Biochemist: The target is an N-acetylmuramoyl-L-alanine amidase from Bacillaceae, possibly just one domain: MNYNTIIIEIHYSAASRGYKKGAFQLRGRKPEYVALQFWKQINKELSYRAELEKVIVEGDQDITQLVKELEIEEWNKSMNDNLPF

The starting binder is a nanobody: QVQLQESGGGLVQAGGSLRLSCAASEHYSLVRILGWFRQAPGKEREFVAAIIKYGGKTYYADSVKGRFTISRDNAKRTQYLQMSSLKPEDTAVYYCAAWVPSPGYDPYDLLAYWGQGTQVTVSS

In silico complex, binder last:
Amino acid sequence: MNYNTIIIEIHYSAASRGYKKGAFQLRGRKPEYVALQFWKQINKELSYRAELEKVIVEGDQDITQLVKELEIEEWNKSMNDNLPF
Amino acid sequence: QVQLQESGGGLVQAGGSLRLSCAASEHYSLVRILGWFRQAPGKEREFVAAIIKYGGKTYYADSVKGRFTISRDNAKRTQYLQMSSLKPEDTAVYYCAAWVPSPGYDPYDLLAYWGQGTQVTVSS
Repeated sequence: MNYNTIIIEIHYSAASRGYKKGAFQLRGRKPEYVALQFWKQINKELSYRAELEKVIVEGDQDITQLVKELEIEEWNKSMNDNLPF
Repeated sequence: QVQLQESGGGLVQAGGSLRLSCAASEHYSLVRILGWFRQAPGKEREFVAAIIKYGGKTYYADSVKGRFTISRDNAKRTQYLQMSSLKPEDTAVYYCAAWVPSPGYDPYDLLAYWGQGTQVTVSS
């Protein structure tokens, strides 16, 4: 197996429920970082109108909360420079 | 798209307290920031308080720090402004606000939605 390839499945809600599934090489990165990048790509394609529902790695590892915590940390750090008030 | 309704305003004596509520009826899942502004007669609308929907970091205008507390209950799709030690200069129409991402390429480009306002009157 080359470079720890994993399957990531992301479930989301927007106008309706959907999901996307992809295969990713980790190359020393943590699964939650790779999953967060995949989610950001999906959400961008949906004009940021989607909400993350579930993140599953290798069909059975639920890392949803870990990915949400990373997203919140990123948002909070960046939002300090972008406050609308 | 986001519809907001304030409640809890009224007449109160100086030194008193009020709690304002603002319920969202649509599209709360998209909201990123919740807040309150106020407008006194003849003055510009001014910022009062804001809370980041996830994580809960709060921001306050200097004029209300230590006296007002913003919070939210995501399960009830509602934000609150607890006002204490009220002064006549707090008299204003209070507006709740919600910010959501604009459609587009920048998730930090936010649109604001406003409630219709609730009157708070603080008598001396």

Where do they meet?

Structural biologist: The site includes helical target residues around K40 and from E71 to N80, a loop carrying Y48 and R49, the strand residue E51, and the tail L83, P84 and F85. The nanobody, numbered sequentially along its chain, uses all three CDR loops and some framework. Every structure and binding effect here is computed, not measured.

Biochemist: Starting in the binder's CDR1, what does I33→A do?

Structural biologist: It is predicted to bind more weakly. I33 rests against the target's M79, P84 and F85, and with alanine the model cannot place the binder reliably. A methyl group is probably too small for that hydrophobic patch. The starting design remains the reference, our best so far.

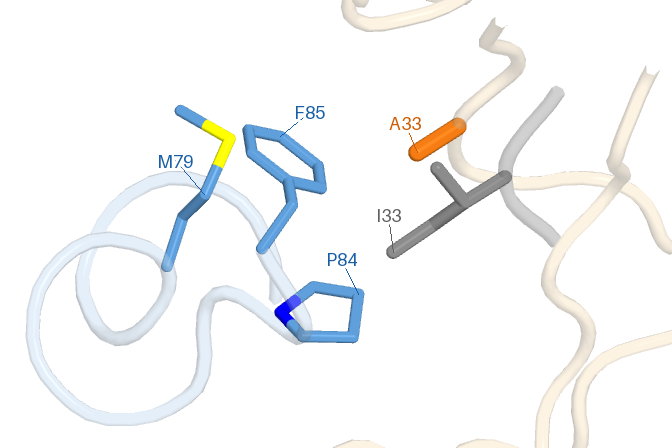
I33→A beside target M79, P84 and F85, with the old side chain gray, the new one orange and the target blue. In every panel, a dashed line is a polar contact in that particular model; the text follows the consensus of the predictions, so the two can differ.

Biochemist: And L30→F + A50→P + S102→M?

Structural biologist: That design is far less likely to bind, by the model. Originally, the binder's L30 lies against target R49, its A50 meets F85, and its S102 grazes S47 and R49. No dependable pose survives. Proline could distort the strand at the start of CDR2, or the larger side chains could crowd the target, but the causes cannot be separated.

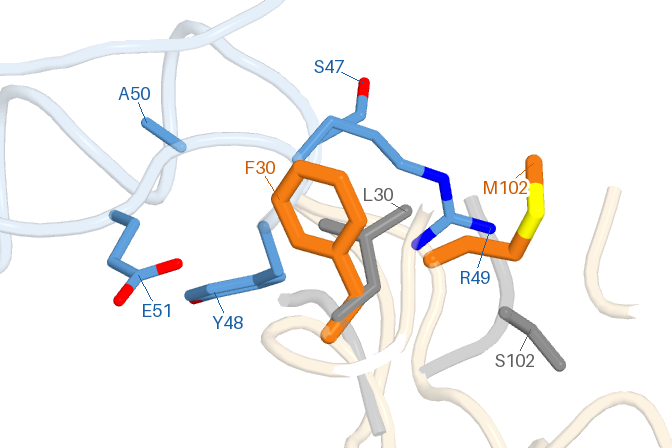
L30→F and S102→M, overlaid on the earlier pose, near target S47, Y48, R49 and E51.

Biochemist: What about S29→H + R32→Y + Y105→H?

Structural biologist: Together they are expected to hurt. In the reference, S29 touches target E51, R32 lies on W75, and Y105 brushes K44 and Y48. The new design's placement is uncertain, so contacts cannot identify a culprit.

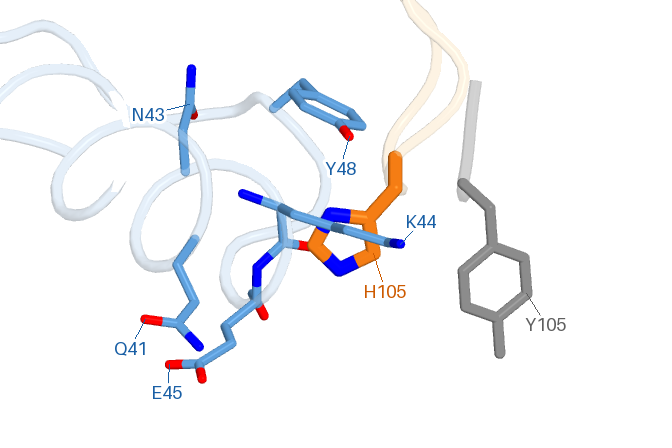
Y105→H, overlaid on the earlier pose, near target N43, K44 and Y48.

Biochemist: How does R32→K + P101→L + S102→V fare?

Structural biologist: Predicted binding is about the same, so the reference stands. K32 keeps both the positive charge and the contact with target W75. In CDR3, L101 leans on R49 but gives up proline's packing on Y48 and backbone hydrogen bond to R49, while V102 makes no lasting contact. Gains elsewhere, including a backbone hydrogen bond from binder P107 to W75, may offset the losses.

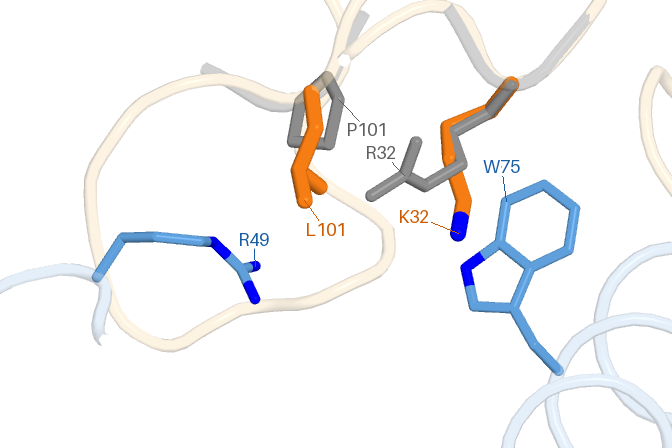
P101→L and R32→K by target R49 and W75, with the old binder overlaid on the new pose.

Biochemist: What happens with W99→F, in CDR3?

Structural biologist: It is predicted to bind more tightly and becomes the reference. Tryptophan lay against target P84, whereas the smaller phenylalanine meets F85, and the whole binder shifts. Its H27 gains a hydrogen bond to E51, although Y59 loses one to N80 and R32 approaches the similarly charged R49. The benefit may come from the new seating as much as from the ring itself.

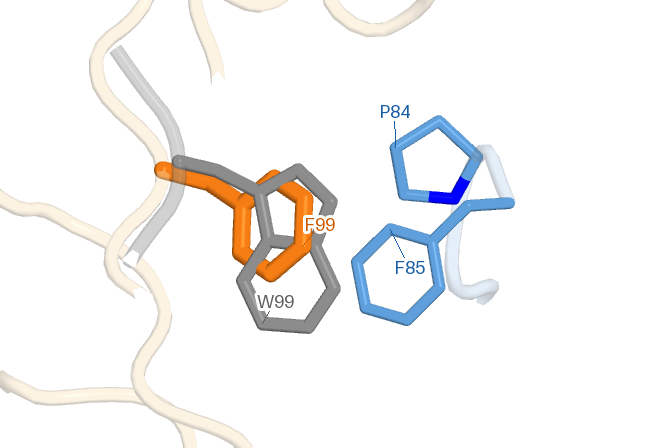
W99→F beside target P84 and F85.

Biochemist: Further along that loop, P103→D?

Structural biologist: The model makes it less likely to bind. P103 now nestles against target N43, S47, Y48 and R49, whereas aspartate finds no stable partner, even with that arginine nearby. Binder V100 also loses its packing on R49, and Y105 its hydrogen bond. Proline's compact, rigid ring probably both fills the spot and shapes the loop.

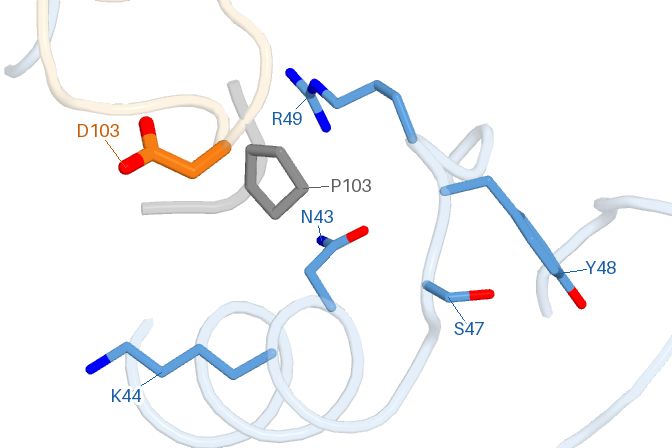
P103→D near target N43, S47, Y48 and R49.

Biochemist: What comes of I33→F + P103→W + Y105→Q?

Structural biologist: Much weaker binding is predicted, with no trustworthy pose. In the reference, I33 is surrounded by target W75, M79 and the tail, P103 fits against the R49 loop, and Y105 lies on K40, R49 and E71. Large rings may overfill the first two places while glutamine removes an aromatic face from the third, but none is tested alone here.

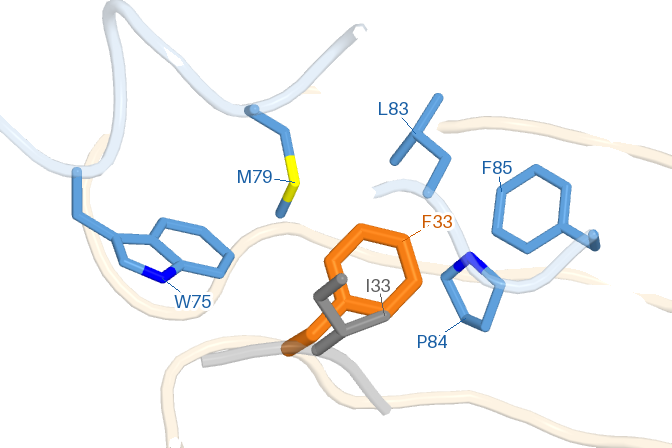
I33→F among target W75, M79, L83, P84 and F85.

Biochemist: And Y105→F by itself?

Structural biologist: That is expected to help, and we carry it forward. Removing the hydroxyl costs a hydrogen bond to target R49, but the ring stays on K40, R49 and E71 and adds N43. Those charged residues have hydrocarbon stretches beneath their tips, which plausibly suit a plain phenyl ring.

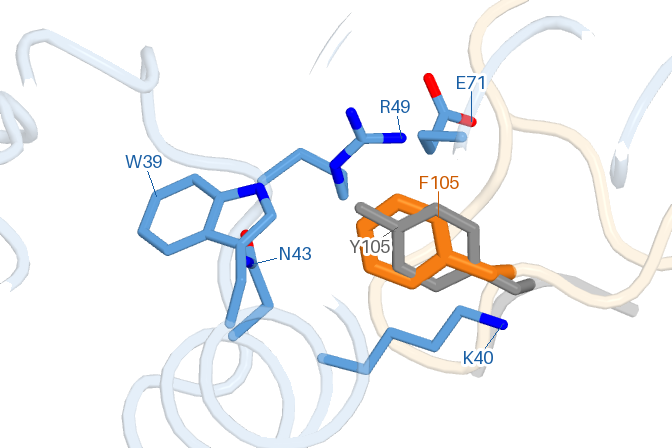
Y105→F among target K40, N43, R49 and E71.

Biochemist: What about A50→V + Y54→F + F99→Y?

Structural biologist: The combination is predicted to bind more weakly. F54, in CDR2, preserves tyrosine's packing on target I72 and backbone hydrogen bond to N76, and Y99 still meets F85. Binder position 50 switches from L83 to F85, while I33 and F47 lose L83 and K57 loses D81. A disturbed grip on the tail may explain it, though no single mutation can be blamed.

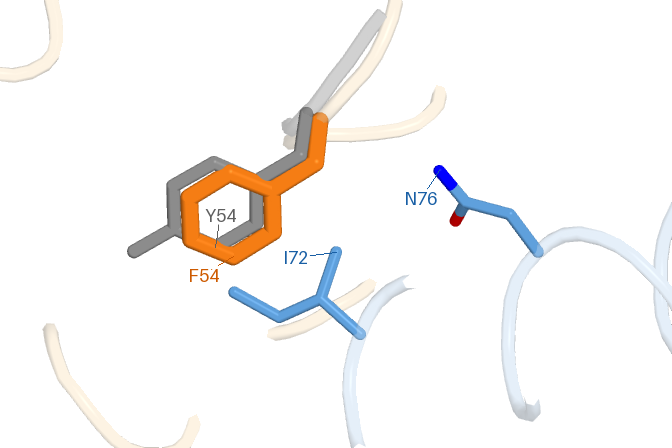
Y54→F beside target I72 and N76.

Biochemist: At that same position, Y54→I?

Structural biologist: It is expected to hurt badly. Isoleucine still touches target I72, but the backbone hydrogen bond to N76 disappears. Since phenylalanine kept that bond, I infer that a flat ring positions this loop better than a branched side chain does.

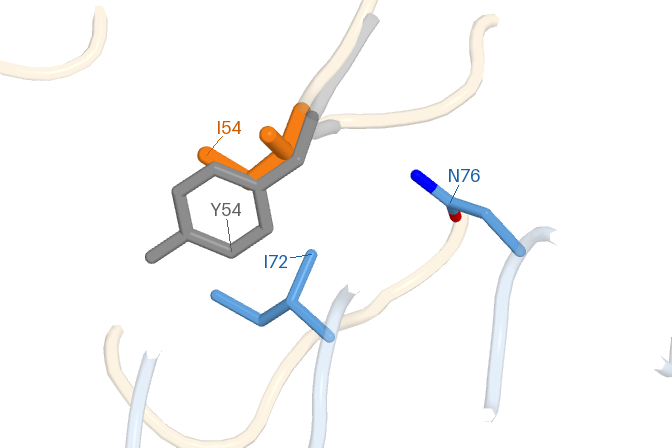
Y54→I beside target I72 and N76.

Biochemist: Back in CDR3, P103→F?

Structural biologist: Binding becomes far less likely, by the model. Proline's fit against target N43, S47, Y48 and R49 gives way to an unreliable pose. Aspartate also hurt here, so proline's size and backbone constraint seem to matter more than hydrophobicity alone.

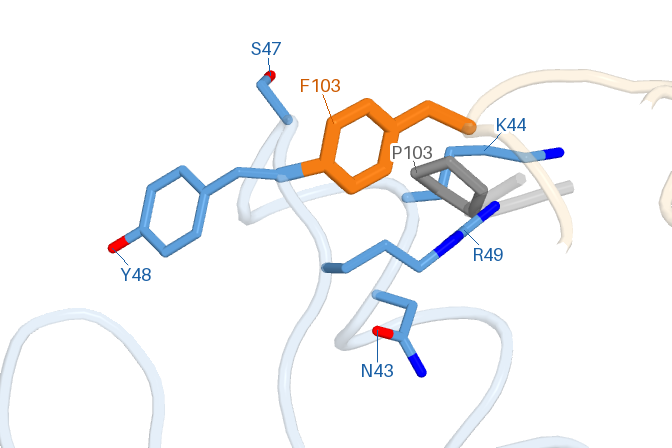
P103→F near target N43, S47, Y48 and R49.

Biochemist: How about I33→L + Y59→D + G104→S?

Structural biologist: This design is predicted to bind more tightly and takes over as the reference. L33 keeps target W75 and the tail but releases M79. In CDR2, D59 retains L83 while losing tyrosine's contacts with D81, including a hydrogen bond to its backbone. S104 just skims K44, where glycine had no steady partner. Elsewhere, binder I52 gains W75 and L83, and R32 gains I72, while F47 and A50 let go of L83. Repacking may explain the improvement, but the mutations share the credit.

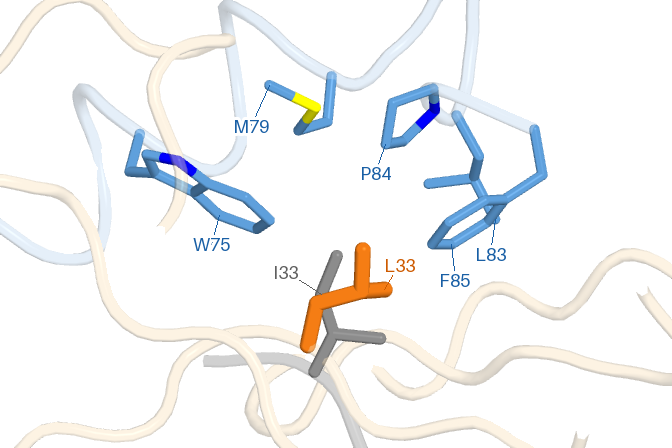
I33→L among target W75, M79, L83, P84 and F85.

Biochemist: What does reversing a CDR1 charge with R32→E do?

Structural biologist: It is predicted to bind far more weakly, and no convincing pose emerges. R32 sits near target R49, so an acid might look attractive. But the arginine also forms a salt bridge with E71 and lies along I72 and W75. Glutamate would probably repel E71 and cover less of that surface.

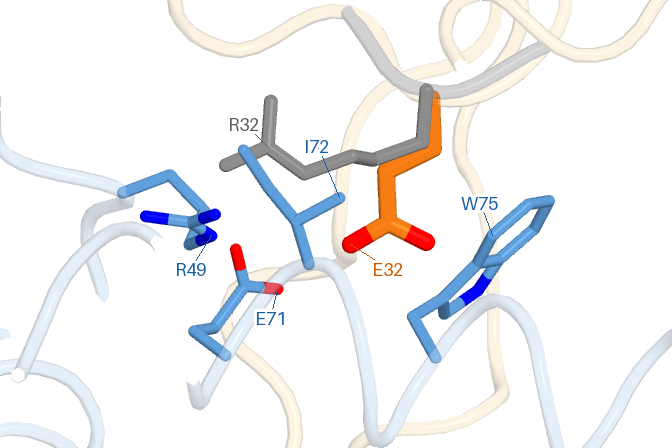
R32→E, overlaid on the earlier pose, near target R49, E71, I72 and W75.

Biochemist: And the reversion F99→W?

Structural biologist: Expected binding is essentially unchanged, so F99 stays. Tryptophan now meets target F85 just as phenylalanine does, while binder L30 gains R49 and Y108 loses P84. Phenylalanine's earlier advantage apparently depended on the surrounding sequence and pose.

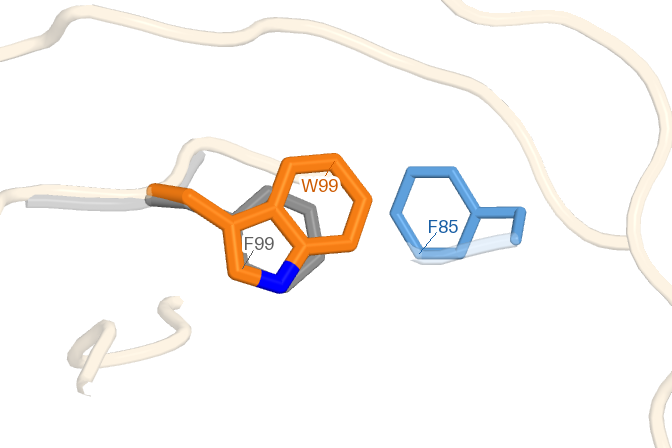
F99→W beside target F85.

Biochemist: What about the reversion F105→Y?

Structural biologist: That is expected to hurt. Tyrosine keeps the packing on target K40, N43, R49 and E71 and even adds hydrogen bonds to N43 and E71, so the contacts alone do not explain it. Perhaps those bonds fail to repay the cost of stripping water from the hydroxyl. Phenylalanine is favored in both backgrounds.

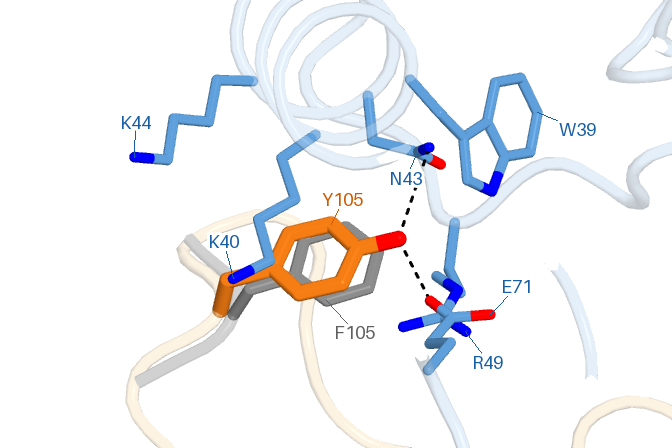
F105→Y among target K40, N43, R49 and E71.

Biochemist: And I52→F + D59→G + F105→Q?

Structural biologist: By the model, it is much less likely to bind. F52, in CDR2, keeps target W75, M79 and L83 and adds D81, but G59 scarcely reaches L83, and Q105 holds none of the ring's contacts. Binder K57 and Y108 also lose hydrogen bonds to the backbone of N80 and S78, respectively. Losing the ring is a plausible cause, though it is not isolated.

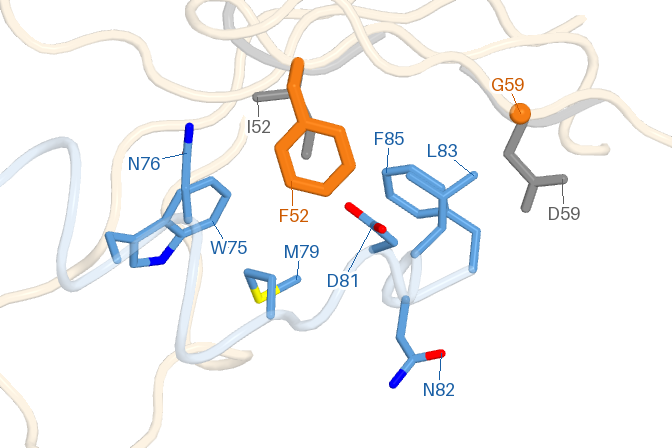
I52→F and D59→G near target W75, M79, D81 and L83.

Biochemist: Which design comes out best overall?

Structural biologist: The one carrying I33→L + Y59→D + W99→F + G104→S + Y105→F. It has a confidently modelled interface and is predicted to bind far more tightly than the start. Its sequence is: QVQLQESGGGLVQAGGSLRLSCAASEHYSLVRLLGWFRQAPGKEREFVAAIIKYGGKTDYADSVKGRFTISRDNAKRTQYLQMSSLKPEDTAVYYCAAFVPSPSFDPYDLLAYWGQGTQVTVSS

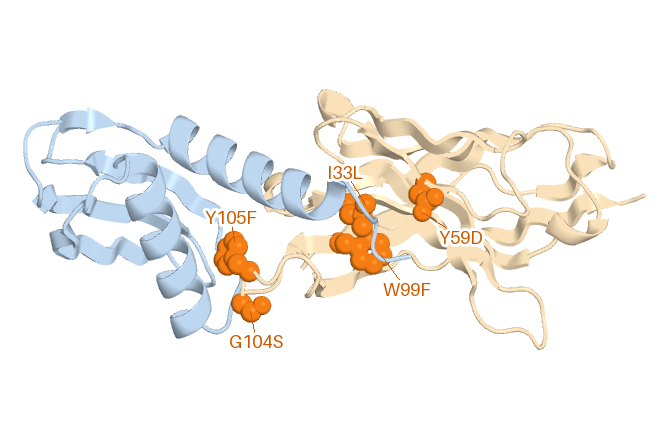
The final complex, with the target pale blue, the binder pale orange and the side chains that differ from the start as orange spheres.

Biochemist: So what does this target want from a binder?

Structural biologist: The predictions favor hydrophobic cover for the target's W75, M79 and L83 to F85. That means a medium aliphatic side chain at binder position 33 and phenylalanine or tryptophan at 99, supported by I52, Y108 and the framework's F37 and F47. They favor an aromatic ring at 54 against I72, and a long, positive side chain at 32, where arginine reaches E71. In CDR3, they favor proline at 103 against the R49 loop and phenylalanine at 105 across K40, N43, R49 and E71. Binder H27 and S29 add hydrogen bonds to E51.

They argue against alanine at 33, an acid at 32, isoleucine at 54, aspartate or a bulky ring at 103, and a hydroxyl on the ring at 105. At this site, close-fitting shape appears to count for more than extra hydrogen bonds.